# Mutating a minibinder against 6-carboxy-5,6,7,8-tetrahydropterin synthase

The target was 6-carboxy-5,6,7,8-tetrahydropterin synthase from a Planctomycetota bacterium.

Target sequence: MHLLTRRFSFSSSHRLQSIAMDANGNTCAYGLCENIHGHNYRLEVTVSGAVDPATGFFCNVMDLSAIVRETVVDPCDHRYLNDLPMFQGVVTTMENLASRIWQVIEEPLSARGMRLVEVLVGETDEHWVRLRRPPAADGL

Starting binder sequence: GEEERQRRLFQYLERRAARLGYKLFYVESPKRPDFYMLVRDRNTFGVFKSLREVEDYLEELEEERR

All structures and outcomes described here came from computation, and none was measured by experiment.

## Trial 1: K31→A

In the K31→A variant, predicted recognition of the target was intact. This loop lysine had only grazed target E126, and alanine made no lasting contact, so there was apparently little to lose. The starting binder remained the working design.

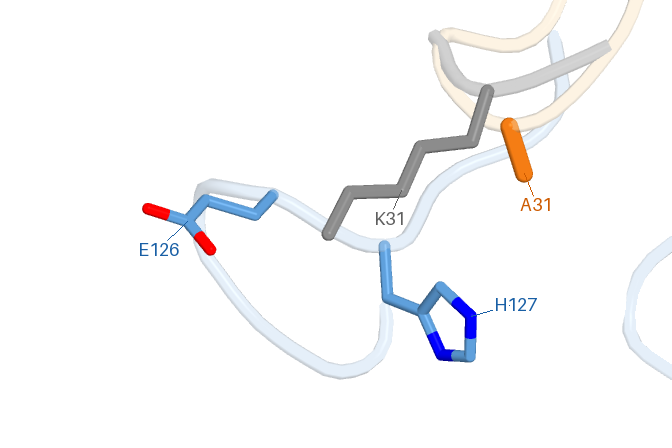
K31→A near target E126 and H127, with the old side chain in gray, the new one in orange and target residues in blue. The close-ups each come from a single predicted structure, whose polar contacts are dashed; the text counts only contacts that most of the models share.

## Trial 2: Y26→I

The Y26→I variant was predicted to be a better binder than the working design. Both residues, in the binder's first strand, lay against target R132 and shared a backbone hydrogen bond with it. Nearby, binder D34 gained a salt bridge to R132, and binder E28 shifted its packing from R132 to target W128. Binder S29 and N43 lost contacts with target V129 and V91, respectively. The β-branched isoleucine may have steadied the paired strand, and it was carried forward.

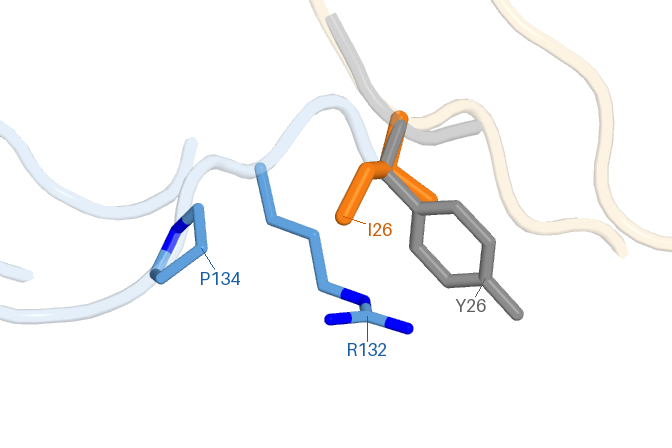
Y26→I beside target R132 and P134.

## Trial 3: I26→E

When I26→E was made, the computed affinity slipped. Glutamate kept the backbone bond and packing with target R132 and even added a salt bridge, so the contacts alone did not explain the loss. Perhaps the charge pair could not repay the removal of a hydrophobic, strand-favoring residue. I26 stayed.

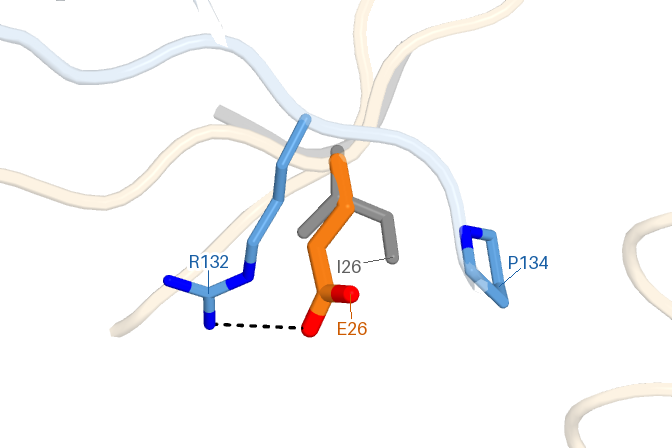
I26→E with target R132 and P134.

## Trial 4: R32→K

Modelled in complex with the target, the R32→K variant seemed no different as a binder. The loop arginine had formed a salt bridge with target E95, whereas lysine found no regular partner. That particular bridge looked dispensable, though the working design kept R32.

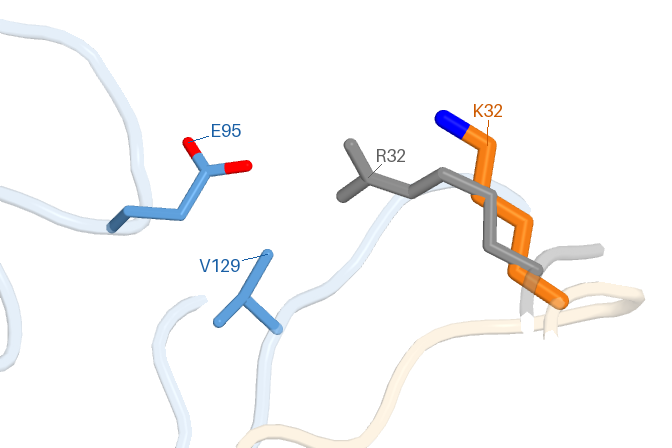
R32→K near target E95 and V129.

## Trial 5: E14→R

The E14→R mutation hurt predicted binding severely and was dropped. From the binder's first helix, E14 had made a salt bridge to target R133. With arginine, the binder could not be placed reliably on the target. Repulsion between the two arginines was a likely cause, but no dependable structure could confirm it.

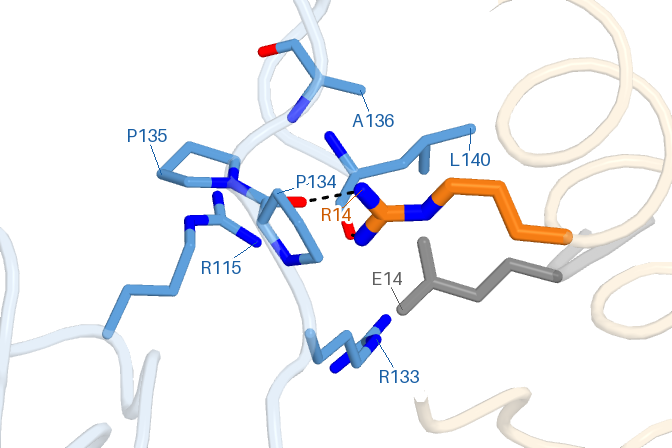
E14→R with target R115, R133, P134 and neighboring residues.

## Trial 6: F25→Y

With F25→Y in place, the working design was matched in predicted binding. Either ring, projecting from the first strand, rested against target S99, W102 and L131. This largely nonpolar patch seemed to accept the added hydroxyl without rewarding it, and F25 stayed.

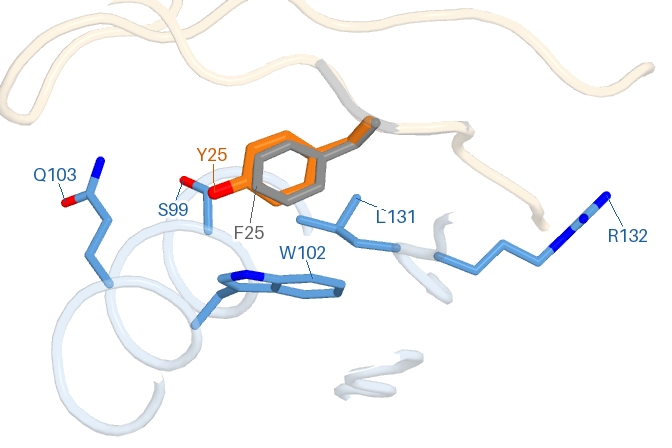
F25→Y among target S99, W102, Q103 and L131.

## Trial 7: I26→Q

In the I26→Q variant, computed recognition of the target was far poorer. Glutamine preserved the backbone bond and packing with target R132, and binder S29 regained target V129, so the contacts offered no explanation. Like glutamate, glutamine is polar and lacks a β-branch, but it has no charge to offer R132, which might account for its larger penalty. I26 was retained.

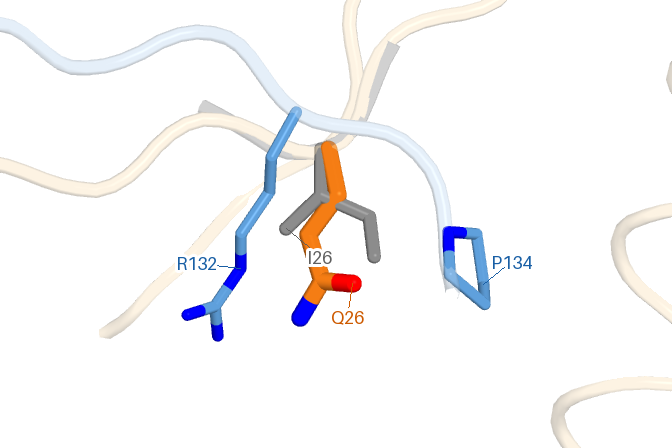
I26→Q next to target R132 and P134.

## Trial 8: E14→F

The E14→F variant was predicted to be a much worse binder than the working design. The ring packed against target R133 and P134, but the salt bridge to R133 was gone, and binder R7 lost its contact with P134. Nonpolar packing appeared to be a poor substitute for the charge pair, and E14 stayed.

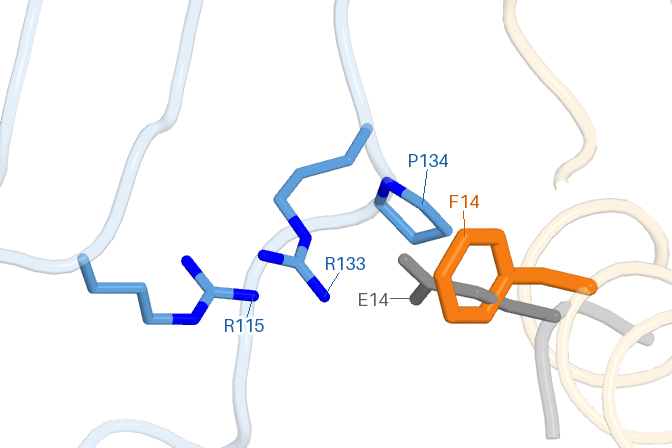
E14→F alongside target R115, R133 and P134.

## Trial 9: V27→D

When V27→D was made, predicted affinity fell steeply. Valine in the first strand had sat against target L131, and the aspartate variant yielded no trustworthy bound arrangement. Aspartate probably put a charge against a hydrophobic surface while also weakening the strand. The mutation was discarded.

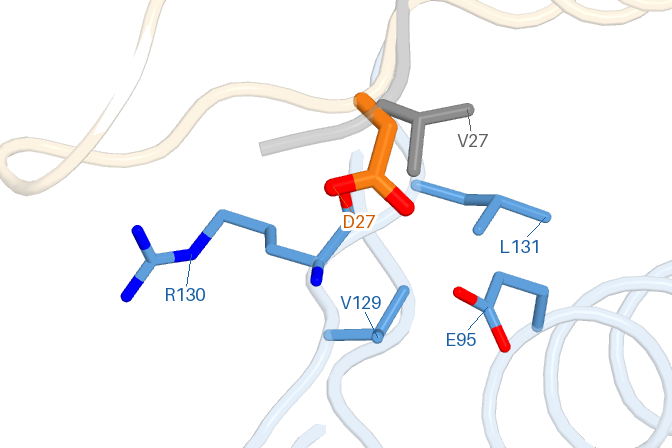
V27→D, with the variant laid onto the earlier design's pose, near target E95, V129, R130 and L131.

## Trial 10: R32→N

Modelled with the target, the R32→N variant seemed a weaker binder, and it was not kept. Asparagine lost the salt bridge to target E95 and formed nothing lasting in its place. Lysine had lost the same bridge at no evident cost, which suggested that a positive charge in this loop helped even without a fixed pairing.

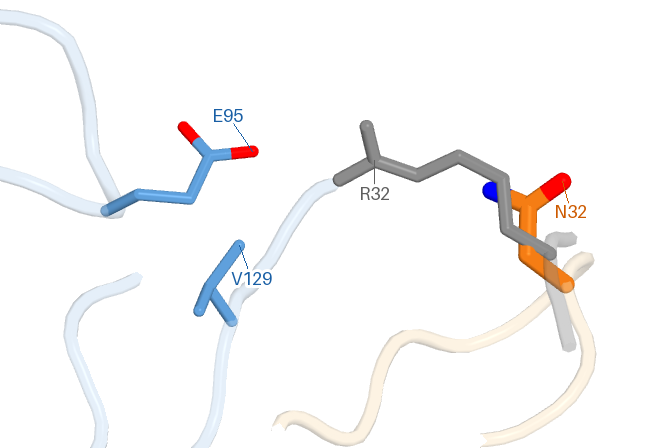
R32→N with target E95 and V129.

## Trial 11: Q11→L

The Q11→L mutation helped predicted binding. Glutamine in the first helix had merely brushed target P134 and P135. Leucine settled against P134, and binder R7 gained a hydrogen bond to the backbone of P135. A proline ring presents a nonpolar face, which plausibly suited leucine better than an amide. L11 joined I26 in the working design.

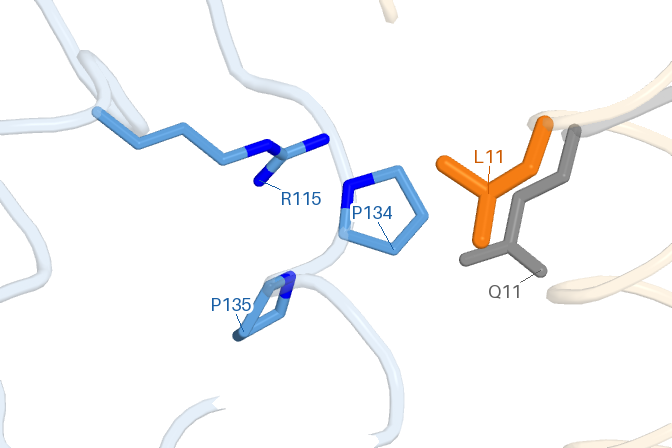
Q11→L near target R115, P134 and P135.

## Trial 12: R42→K

With R42→K, the variant roughly equalled the working design in computed binding. The loop arginine had hydrogen-bonded to the target backbone at P85, M86 and Q88. Lysine kept only the P85 bond but still lay against target V90 and the like-charged R100. A long hydrogen-bond donor seemed sufficient, though R42 stayed.

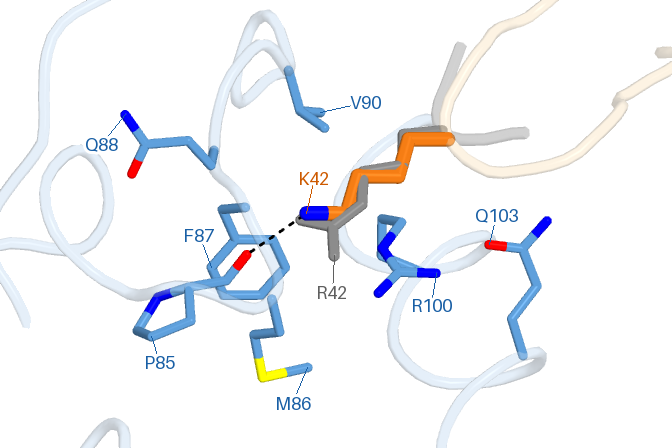
R42→K among target P85, M86, Q88, V90 and R100.

## Trial 13: D41→Y

In the D41→Y variant, predicted recognition was poorer, so D41 was kept. This loop position bonded to target Q103 through its backbone both before and after, leaving the loss unexplained by contacts. The bulky ring or the missing negative charge could have been responsible.

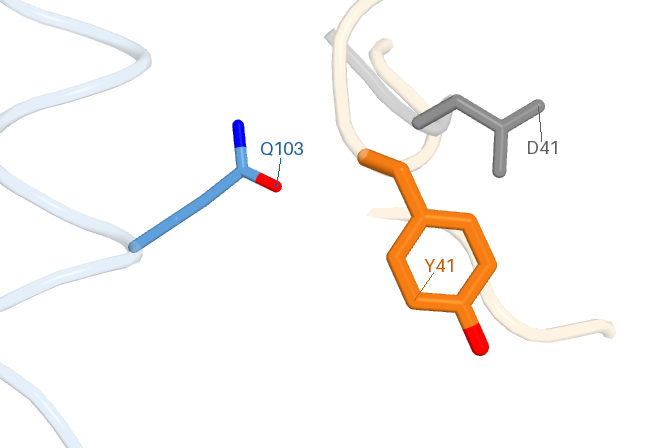
D41→Y beside target Q103.

## Trial 14: S29→K

The S29→K variant was computed to be a better binder than the working design. Just past the first strand, lysine packed against target V129, as serine had, and also reached target E95 to form a salt bridge. Binder R32 gave up its own bridge to E95, while binder V39 gained packing against target S99. Position 29 may have been the better place from which to meet that acid. K29 was carried forward.

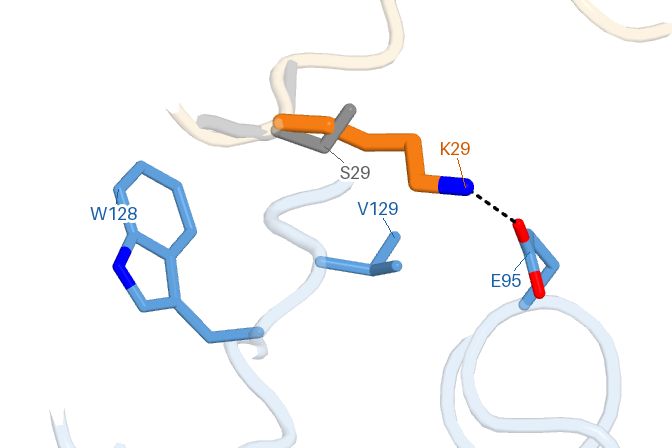
S29→K with target E95, W128 and V129.

## Trial 15: E14→W

When E14→W was made, the expected affinity declined. Tryptophan only skimmed target R133, where glutamate had formed a salt bridge. Arginine, phenylalanine and tryptophan had now all fared worse here, pointing to the negative charge as the useful feature. E14 remained.

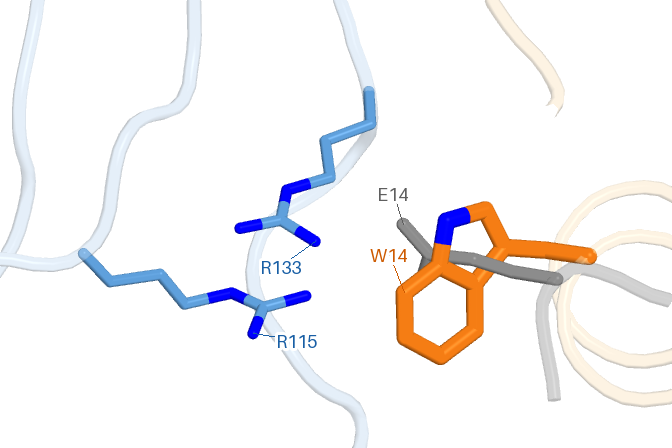
E14→W near target R115 and R133.

## Trial 16: R42→K

Modelled again, now alongside K29, R42→K seemed to leave binding unchanged. Lysine held the backbone bonds to target P85 and Q88, lost that to M86, and kept its packing against target V90 and R100. Binder K23 also came near the like-charged target R133 without an evident net cost. R42 was retained.

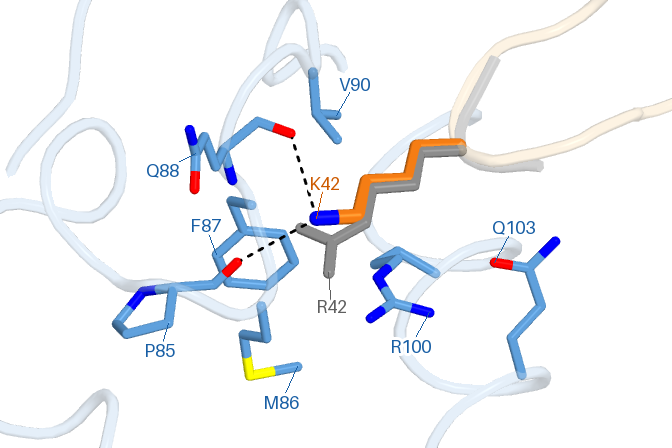
R42→K with target P85, M86, Q88, V90 and R100.

## Trial 17: F25→Y

Revisited in the updated working design, F25→Y neither helped nor hurt predicted binding. The ring still met target S99, W102 and L131, although binder R7 lost its bond to target P135 and binder V39 its contact with S99. The shared aromatic ring was probably what mattered, and F25 stayed.

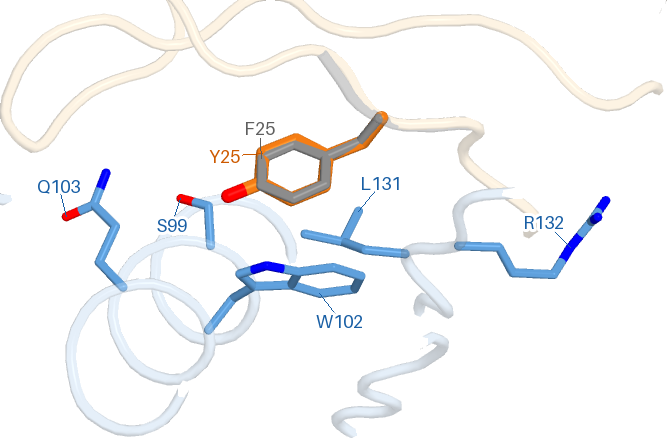
F25→Y beside target S99, W102 and L131.

## Trial 18: D41→E

With D41→E in place, the working design was matched as a predicted binder and went unchanged. The backbone bond to target Q103 persisted. Set against the tyrosine result, this suggested that the loop preferred an acidic or less bulky residue, without separating the two possibilities.

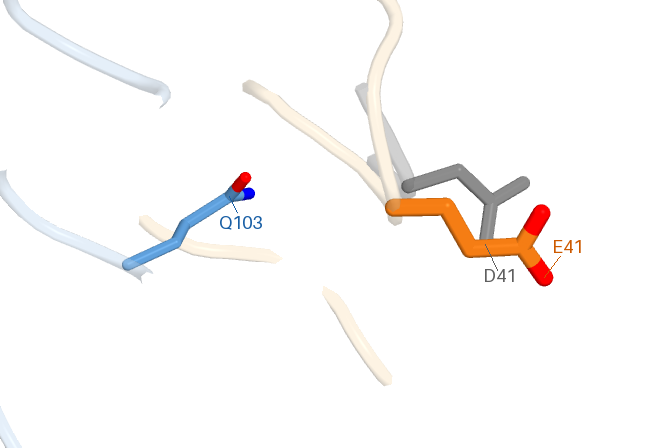
D41→E next to target Q103.

## Trial 19: R7→M

In the R7→M variant, computed recognition of the target was preserved. Arginine in the first helix had touched target P134 and A137 and bonded to the backbone of P135. Methionine kept only the P134 packing, so the other contacts apparently added little. The mutation was not adopted.

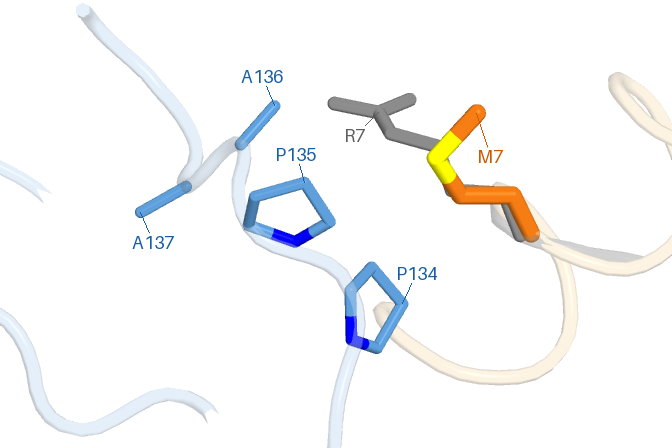
R7→M along target P134, P135, A136 and A137.

## The final design

The best design combined Y26→I, Q11→L and S29→K. It was predicted to bind far better than the starting binder, and its interface was modelled with confidence.

Final binder sequence: GEEERQRRLFLYLERRAARLGYKLFIVEKPKRPDFYMLVRDRNTFGVFKSLREVEDYLEELEEERR

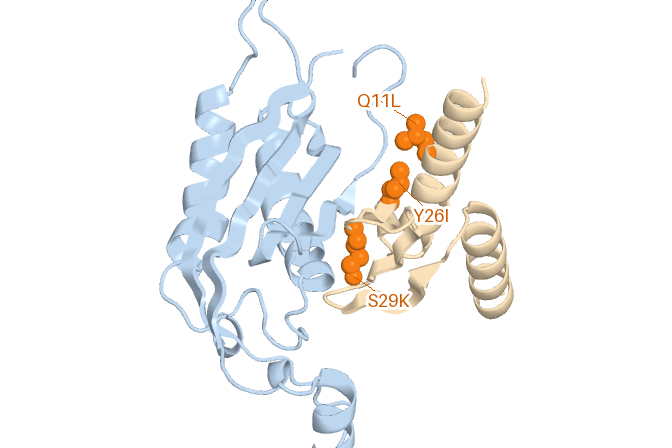
The whole final complex, with the target in pale blue, the binder in pale orange and the side chains that differ from the start as orange spheres.

## What the target asked of a binder

The predictions favored a binder strand paired with the target backbone, I26 to target R132 and E28 to target R130. Along it they favored isoleucine at 26, valine at 27 against target L131, and phenylalanine or tyrosine at 25 against target W102. In the helix, leucine was preferred to glutamine at 11, near target P134, although that packing was not among the final model's steady contacts.

Around this core, the predictions favored complementary charges: glutamate at 14 for target R133 and lysine at 29 for target E95. A basic residue at 32 was also preferred, at least before K29 arrived. Binder K23, E28 and D34 formed further salt bridges, but these were never tested by mutation. There was latitude for arginine or lysine at 42, either acid at 41, methionine at 7 and alanine at 31.

The changes to avoid, by these predictions, were a basic or aromatic residue at 14, glutamate or glutamine at 26, aspartate at 27, asparagine at 32 and tyrosine at 41. An added contact was no guarantee of better predicted binding when it cost the strand a hydrophobic residue or the helix its salt bridge.